# Side chain swaps in a minibinder for a WYL domain protein

The target is a WYL domain-containing protein from Actinomycetes.

Target sequence: MPIEKAERLINLTMALLAAQRYIKKSQIFAVVAGYSGSAEAMERMFERDKDDLRNLGIVIEVGGLDPLFDDEPGYRIKQSEYALALENLTAAELSLLAIAAKTWQDATFSNSAQSALRKLRSLGIENDATNYVDAPFHIKINDSNFALLWSATIAAQTLIFEYPNQSNQLAEREIQPYGIAAWRGQWYLVGRDIAKNAIRVFKVARIAPGCKVGGKVGAFKLPIDFDISHHLVMLQDPPQIPVILHVRKERCHGLRQKSKIIRNDVEWDELQFIENNRPQTIQEILWYGPDVVVISPKELKMSVVASLQEMAKNG

Starting binder: MPSSPSDSIQFFAILPHIAIRILKKDYGDNALDVLKKLFPKGGGDKAETEVFIAAFEILFRRLEEQRRR

Here is the predicted structure of the unmutated complex.
């Protein structure tokens, strides 16, 4: 099979698999790269492509009961027939597949496949692959860390790396890596923190360069009941933390606009808003400087004070 | 509720699985190498490429086992 034909078959399969409904032959020719020439040539090409896919065990359903299209047959491929049995995968295999799945949007088979998915969307055909590819997530993968994190996870080797503590200072961690997975556009290492003797989640982007192996291959065993999805699901709900501020009268209009005014006093007003991103909240408060005082929560107040003290040391 | 990592795995796994099945007919054990040719700018860096190769091998093996049952 010529490589161009193989690419066409892959693009055809992706278009039919991604569609949530039967799509018509005319639509297929419009969206799938590689169908060209006379109408007769494209139809002969499509008939042979269907036969080739069917001989490979890829079932193309024929249907299309949309009364607006005059009984013209439509085509689809059901995703359920190709579902992977996830319960039979090891935790390491599942982690690898999760990483591959998350990096897919930047590493497609060909630009023709992405073009077909975009064309389906422009024709009003909803597809899951386009929604996944268009997710606003991005992961920066450091070559030295990422490859080592992955190889140590598969080989059950202990990792040594620096990671920020709650004061944003790098502290050395010794981790038994259990898995690496993507979650909402970020990569995470999940493993046992030896010093804490607890399973913890580390954002890969926050691991400092220079990660090292700290042990032999097979230095530990994965717990039999380890489920990386369980640990990542705890990241689903952003914290909903009420923040109480005292803000100088007629100042900090950005904070006031997103806040509820609890009390108006002569020189200060008391505001409340809900935060769900602590670093962003700290940065915003620091922007306004002495015009804002954090009242609660205590952890936020301490973080802001610590950041102000560090800024005063450096300038 | 947001989708789980297993939903993301299922959606993504289908695409490279079918690609490898298509290529294996004519290229056999070389199907993965041919797939890498169709994948010229997608990997970005070496680490991403190694992850995709390992994932494609796992997908190929497991889906073939599942299909034979």
């Amino acid at each position: 099979m010529p490589i161009e034909k193989a690419e066409r078959l892959i693009n055809l399969t992706m278009a039919l698999l991604a569609a949530q409904r039967y799509i018509k032959k005319s639509q297929i020719f419009a969206v799938v790269a590689g169908y060209s020439g006379s109408a007769e040539a494209m139809e002969r090409m499509f008939e042979r492509d269907k036969d080739d896919l069917r001989n490979l065990g890829i079932v193309i359903e024929v249907g299309g009961l949309d009364p607006l299209f005059d009984d013209e047959p439509g085509y689809r491929i059901k995703q359920s027939e190709y579902a992977l049995a996830l319960e039979n995968l090891t935790a390491a295999e599942l982690s690898l597949l999760a990483i591959a799945a998350k990096t897919w949007q930047d590493a497609t088979f060909s630009n023709s496949a992405q073009s077909a998915l975009r064309k389906l969307r422009s024709l009003g055909i909803e597809n899951d692959a386009t929604n996944y590819v268009d997710a606003p997530f991005h992961i920066k993968i450091n070559d030295s860390n990422f490859a080592l994190l992955w190889s140590a996870t598969i080989a059950a080797q202990t990792l040594i790396f620096e990671y920020p503590n709650q004061s944003n200072q790098l502290a050395e961690r010794e981790i038994q890596p259990y898995g690496i997975a993507a979650w909402r556009g970020q990569w995470y290492l999940v493993g046992r923190d030896i010093a804490k003797n607890a399973i913890r989640v580390f954002k890969v982007a926050r691991i400092a360069p220079g990660c090292k192996v700290g042990g032999k291959v097979g230095a530990f065993k994965l717990p039999i009941d380890f489920d990386i999805s369980h640990h990542l699901v705890m990241l689903q709900d952003p914290p909903q933390i009420p923040v109480i501020l005292h803000v100088r009268k007629e100042r900090c209009h950005g904070l006031r606009q997103k806040s509820k005014i609890i009390r108006n006093d002569v020189e200060w007003d008391e505001l409340q808003f809900i935060e769900n991103n602590r670093p962003q909240t700290i940065q915003e408060i620091l922007w306004y400087g002495p015009d804002v005082v954090v009242i609660s929560p205590k952890e936020l107040k301490m973080s802001v004070v610590a950041s102000l003290q560090e800024m005063a040391k450096n300038g | 509720m947001p989708s789980s990592p297993s939903d993301s795995i299922q959606f993504f796994a289908i695409l490279p699985h079918i690609a490898i099945r298509i290529l294996k007919k004519d290229y056999g054990d070389n199907a993965l190498d041919v797939l890498k040719k169709l994948f010229p700018k997608g990997g970005g860096d070496k680490a991403e490429t190694e992850v995709f190769i390992a994932a494609f091998e796992i997908l190929f093996r497991r889906l073939e086992e599942q299909r034979r049952r």

Every complex described here is a computer model, and every binding outcome is a prediction rather than a measurement.

## 1. Glu48→Gln

Binder Glu48, in helix 3, rests against target Ile141. The swap leaves predicted binding essentially unchanged, so the starting binder remains the parent. Gln48 only grazes target Thr103, and the lost charge seems to matter little.

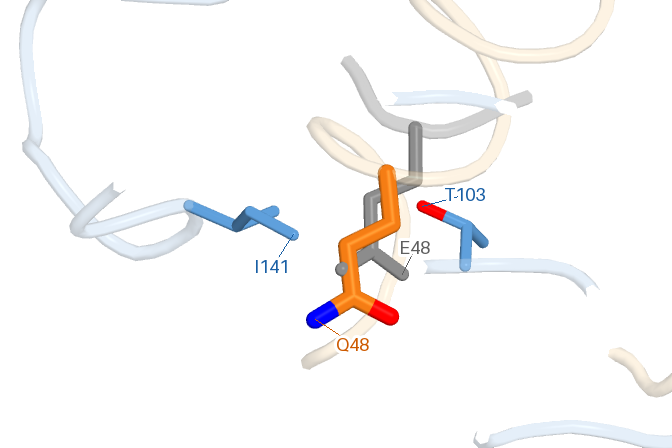
Glu48→Gln near target Thr103 and Ile141, with the old side chain gray, the new one orange and target residues blue. These views use one predicted model apiece and draw its polar contacts as dashes; only those that persist from model to model count as bonds in the text.

## 2. Pro2→Ser/Ile9→Val/Phe11→Thr

Binder Pro2 brushes target Gln236. In helix 1, Ile9 touches target Leu94, Leu97 and Ala98, while Phe11 meets target Asp128 and Ala129. The design ranks level with the parent and is set aside. The binder shifts, Val9 loses target Leu94, and Thr11 reaches target Leu17 and hydrogen-bonds to Gln79. Gains and losses may cancel.

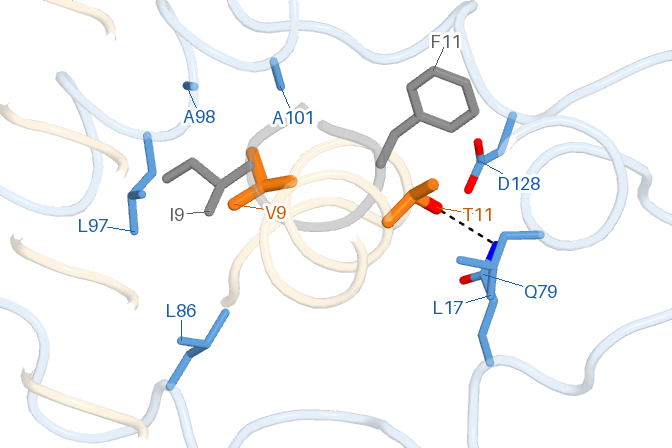
Phe11→Thr and Ile9→Val, with target Leu17, Gln79, Leu97 and Ala98.

## 3. Asp7→Pro/Gly44→Phe/Val51→Ile

Binder Asp7 and Gly44 have no lasting target contacts, while Val51 in helix 3 touches target Leu96, Ile99 and Phe146. The trio is predicted to improve binding and becomes the parent. In a shifted pose, Phe44 reaches from its loop to target Trp104 and Ala107, and Ile51 lies on target Ile99 and Ala100. Added nonpolar burial is a plausible reason, though no swap is tested alone.

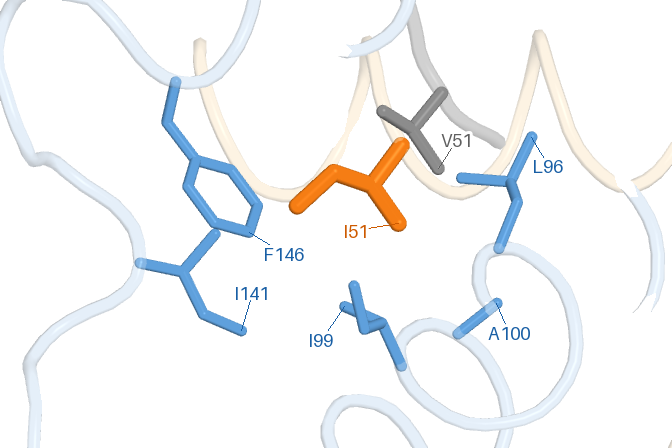
Val51→Ile among target Leu96, Ile99, Ala100 and Phe146.

## 4. His17→Ala/Arg21→Met/Leu59→Lys

Binder His17 contacts target Tyr82 and Leu84. Arg21 lies against target Ile58 and Tyr82 and hydrogen-bonds to the Gly57 backbone, while binder Leu59 meets target Leu97. The predicted effect is strongly negative, and the parent stays. No reliable complex emerges. Losing a ring and a hydrogen bond could each hurt, as could placing a charge against leucine.

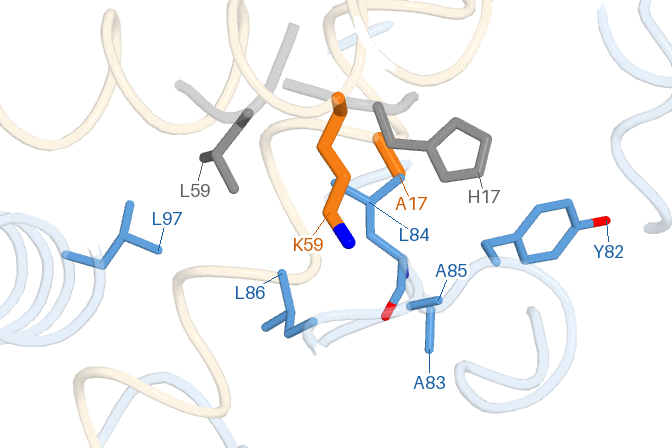
Leu59→Lys and His17→Ala overlaid on the parent's pose, with target Tyr82, Leu84 and Leu97.

## 5. Met1→Asn/Ile18→Leu/Ala47→Glu

Binder Ile18, in helix 1, touches target Thr13 and Tyr82; the binder's Met1 and Ala47 make no steady contact. This design comes out ahead in the prediction and is the new parent. Leu18 keeps both partners and adds target Ile58, while the other two positions remain unengaged. Leucine's shape may fit better, but the credit belongs to the set.

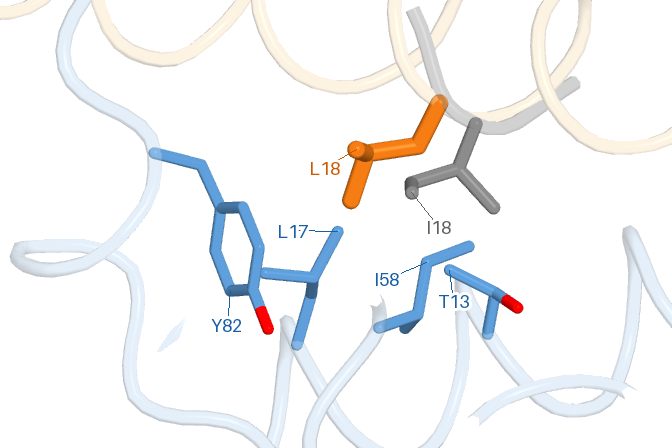
Ile18→Leu beside target Thr13, Ile58 and Tyr82.

## 6. Pro2→Thr/Ile22→Asp/Ala54→Lys

Binder Pro2 is free of the target, and Ala54 touches target Leu96. Binder Ile22 nestles among target Leu9, Ile10, Leu53, Leu56 and Ile58. The combination is computed to be highly unfavorable and is dropped. The model cannot place the binder with confidence. Asp22 is the leading suspect, since burying a carboxylate among hydrocarbon side chains is costly, though Lys54 may contribute.

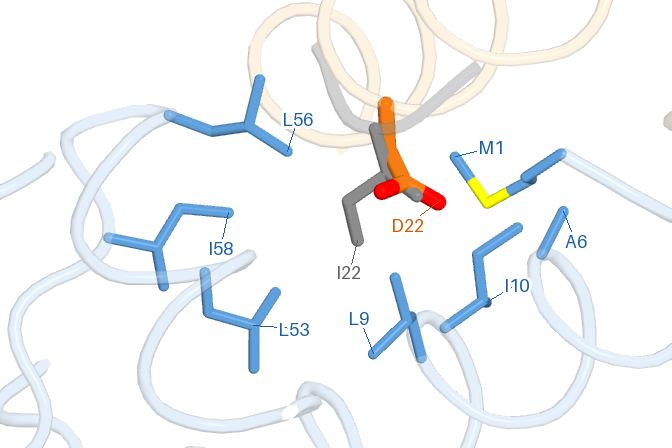
Ile22→Asp overlaid on the parent's pose, amid target Leu9, Ile10, Leu53, Leu56 and Ile58.

## 7. Leu15→Phe/Tyr27→Leu/Glu48→Gly

Binder Leu15 sits against target Met14 and Trp104, Tyr27 hydrogen-bonds to the target's Met1 backbone, and Glu48 touches target Thr103. The design ranks far lower, so the parent stands. Its binding arrangement is uncertain. Phenylalanine might crowd the site, leucine lacks tyrosine's hydroxyl, and glycine could loosen helix 3.

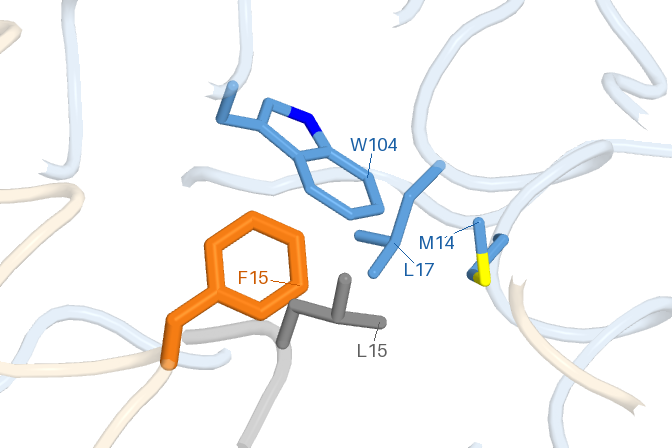
Leu15→Phe overlaid on the parent's pose, near target Met14 and Trp104.

## 8. Asp26→Phe

Binder Asp26, in helix 1, touches target Met1 and hydrogen-bonds to its backbone. The swap is predicted to impair binding and is not kept. Phe26 finds target Lys5, Ala6 and Leu9, but the binder moves and its Phe39 leaves target Trp104. The new packing apparently cannot repay the lost hydrogen bond and altered pose.

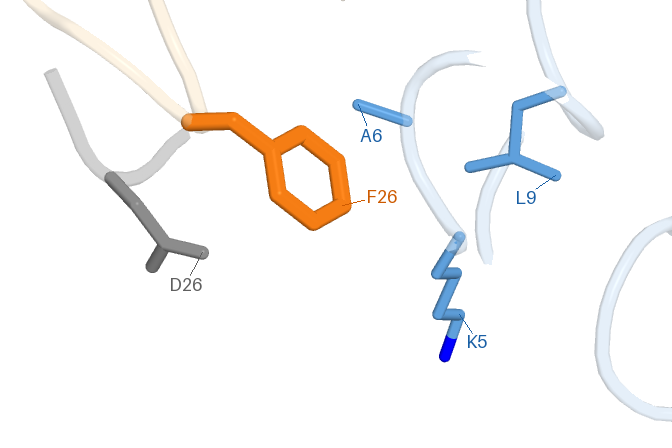
Asp26→Phe with target Lys5, Ala6 and Leu9, the parent overlaid on the new pose.

## 9. Ser8→Gly/Leu23→Phe/Asp26→Glu

In helix 1, Ser8 grazes target Ala101, Leu23 meets target Ile10, and Asp26 holds the target's Met1 backbone. This design comes out far behind in the prediction and is discarded. Phe23 adds target Ala6, but Glu26 gives up the hydrogen bond and merely brushes target Lys5. As the pose changes, binder Arg21 also loses target Gly57. Aspartate's short reach may matter at 26, although the other swaps cloud that reading.

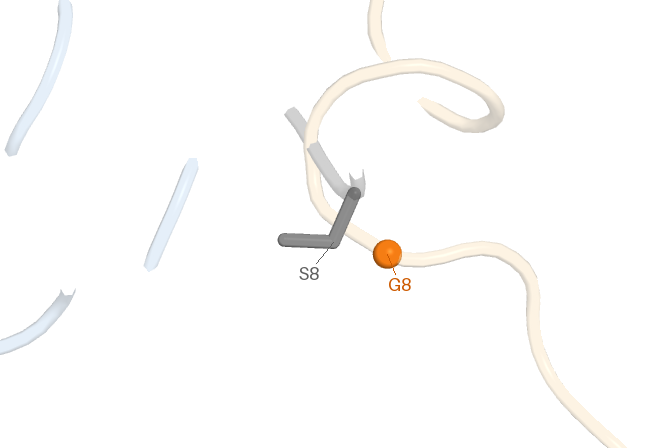
Ser8→Gly with the parent overlaid on the new pose and no target residue near enough to draw.

## 10. Ile58→Val

Binder Ile58, in helix 3, contacts target Glu93, Leu96 and Leu97. The predicted effect is neutral, and the parent is retained. Val58 touches only target Glu93, which suggests that the leucine contacts contribute little here.

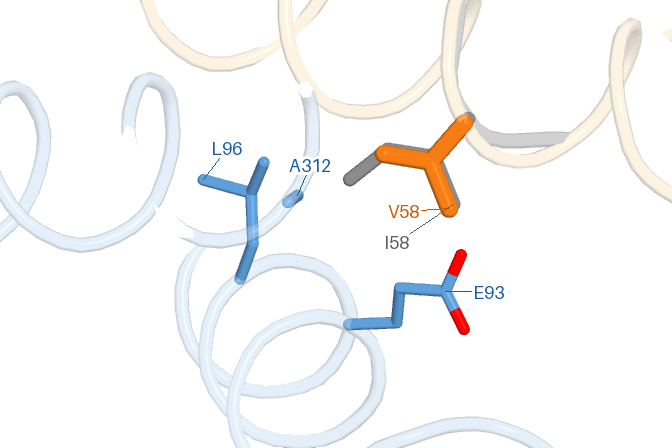
Ile58→Val near target Glu93 and Leu96, the parent overlaid on the new pose.

## 11. Leu38→Trp/Ile58→His/Gln66→Arg

Leu38, in binder helix 2, rests on target Ile3 and Glu7. Binder Ile58 touches target Glu93, Leu96 and Leu97, and Gln66 hydrogen-bonds to the target's Ala85 backbone. Together the swaps are predicted to impair binding severely, and none is kept. With no trustworthy pose to inspect, tryptophan's bulk and histidine's polarity are only candidate causes.

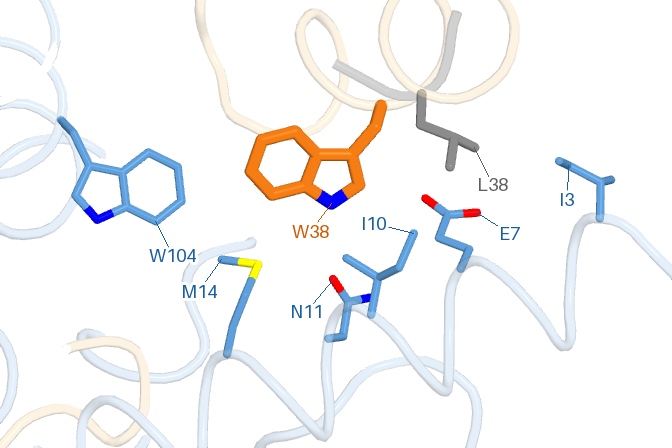
Leu38→Trp overlaid on the parent's pose, near target Ile3, Glu7 and Ile10.

## 12. Pro16→Met

Pro16 lies within binder helix 1 and has no steady target partner. The swap is computed to be favorable and gives a new parent. Met16 has no partner either, but the binder repositions: its Ser6 hydrogen-bonds to target Glu267, and its Phe11 trades target Gln79 for Leu17 and Ala18. Proline lacks the backbone NH that a helix needs, so replacing it may let helix 1 settle better.

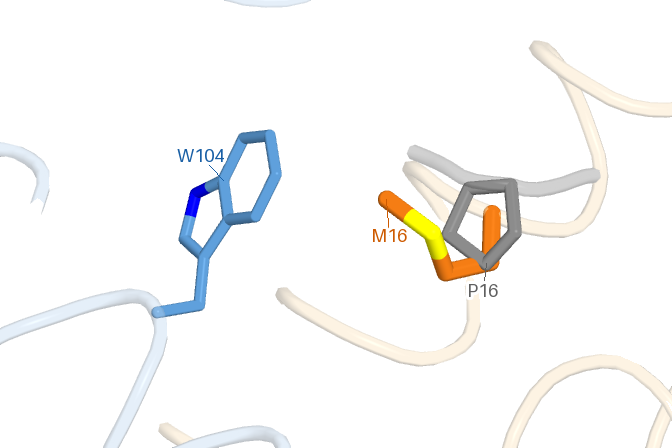
Pro16→Met near target Trp104, the parent overlaid on the new pose.

## 13. Ile9→Thr/Ile58→Leu/Leu63→Tyr

Binder Ile9 now touches target Ala98, Ile58 meets target Glu93 and Leu96, and Leu63 skims target Leu84. The predicted effect is positive, and all three swaps carry forward. Thr9 adds target Leu97, Leu58 exchanges target Leu96 for Leu97, and Tyr63 makes no lasting contact. Binder Pro5 and Ile14 also pick up target Leu94 and Leu86, respectively. The group may seat the binder more snugly along this leucine-rich stretch.

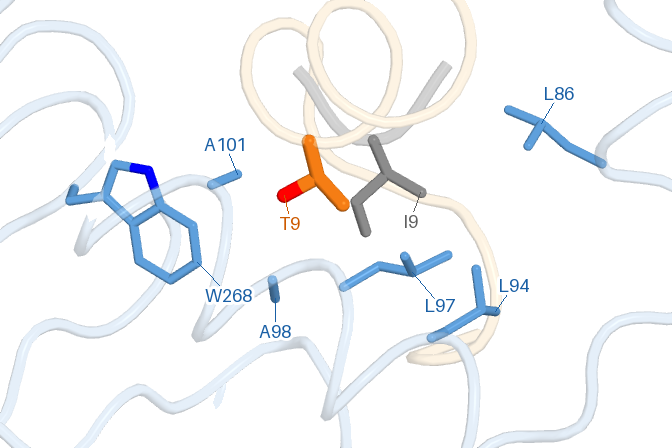
Ile9→Thr among target Leu86, Leu94, Leu97 and Ala98.

## 14. Leu58→His

Binder Leu58 lies against target Glu93 and Leu97. The design ranks lower, leaving the parent in place. His58 meets target Ile154 instead, and the binder's N-terminal segment loses hydrogen bonds to target Arg248 and Glu267. Since valine was tolerated earlier, the trouble is probably histidine's polar ring more than the loss of a particular contact.

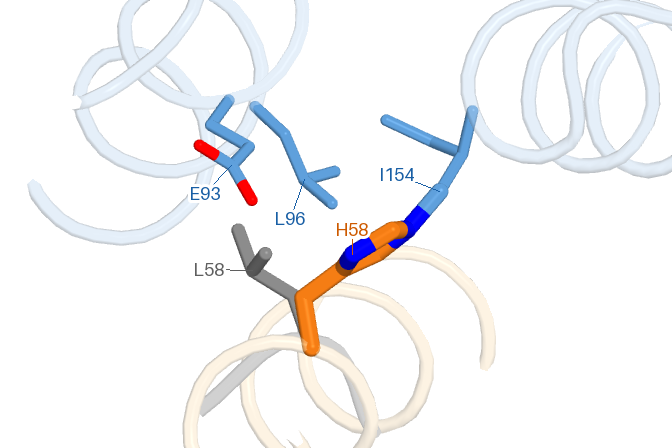
Leu58→His with target Glu93, Leu96 and Ile154, the parent overlaid on the new pose.

## 15. Glu48→Asp

Binder Glu48 touches target Thr103. Predicted binding holds about steady, and the parent is unchanged. Asp48 keeps that contact and adds a salt bridge to target Lys298, whose benefit may be offset by the cost of removing water from both charges.

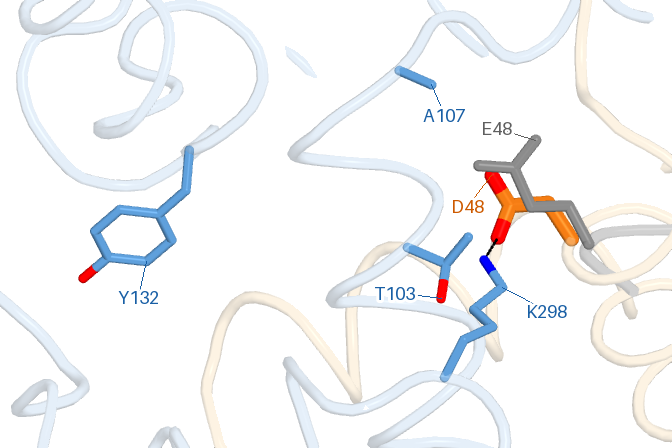
Glu48→Asp beside target Thr103 and Lys298.

## 16. Phe11→Ser/Leu38→Phe/Phe52→Val

Binder Phe11 covers target Met14, Leu17, Ala18 and Gln79, and Leu38 touches target Ile3 and Glu7. Phe52, in helix 3, lies on target Ala100, Thr103 and Trp104. The design comes out behind in the prediction and is not adopted. Phe38 adds target Ile10, but Ser11 has only a hydrogen bond to target Gln79, and Val52 retains only target Thr103. Lost aromatic packing is the likely cost, perhaps mainly at 52, since design 2 tolerated threonine at 11.

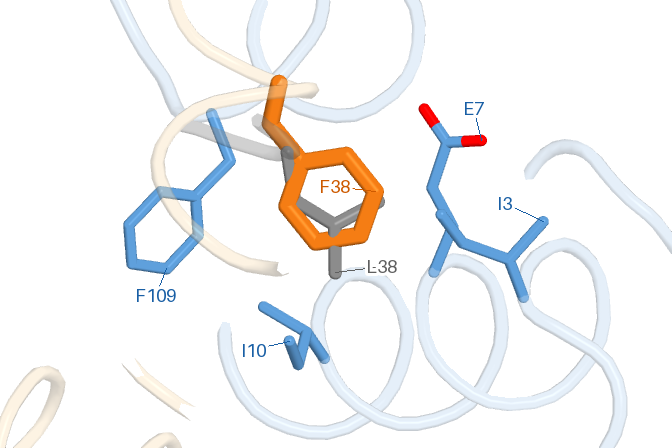
Leu38→Phe with target Ile3, Glu7 and Ile10, the parent overlaid on the new pose.

## The final binder

Design 13 is the best overall and ranks far above the start, with a confidently predicted interface. It combines the swaps from designs 3, 5, 12 and 13.

Final sequence: NPSSPSPSTQFFAILMHLAIRILKKDYGDNALDVLKKLFPKGGFDKEETEIFIAAFELLFRRYEEQRRR

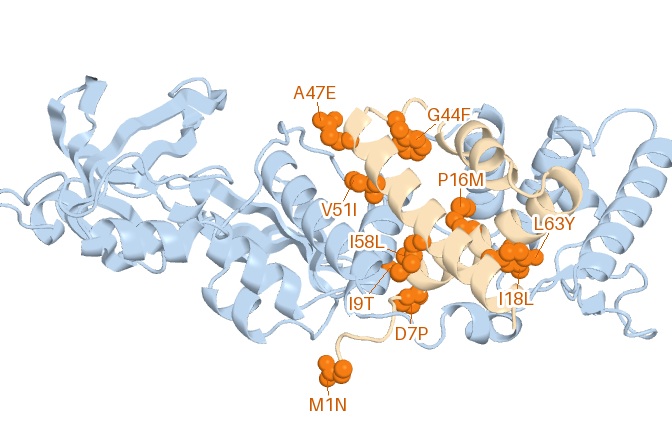
The final complex, with the target pale blue, the binder pale orange and side chains that differ from the start as orange spheres.

## What this target wants

The predictions favor a broad nonpolar face on helices 1 and 3. Binder Leu18 and Ile22 supply aliphatic packing around target Ile58, while Phe12 and Phe52 lay rings against target Trp104. Nearby, Phe44 covers target Ala107 and Phe109, and Ile51 meets target Ile99 and Ala100. Binder Thr9, Leu58 and Leu59 gather at target Leu97. Most of these preferences rest on grouped swaps or modeled contacts alone.

Around that face, the models favor keeping binder Arg21 and Tyr27, which hydrogen-bond to the target backbone, and Asp26 beside target Met1. Binder Arg61 and Arg62 pair with target Glu93.

Single swaps give the clearest guidance: methionine over proline at binder position 16, aspartate over phenylalanine at 26, and an aliphatic side chain over histidine at 58. Position 48 accepts glutamate, glutamine or aspartate. The grouped results also argue against charges at 22 or 59 and against shrinking Phe11 and Phe52 together.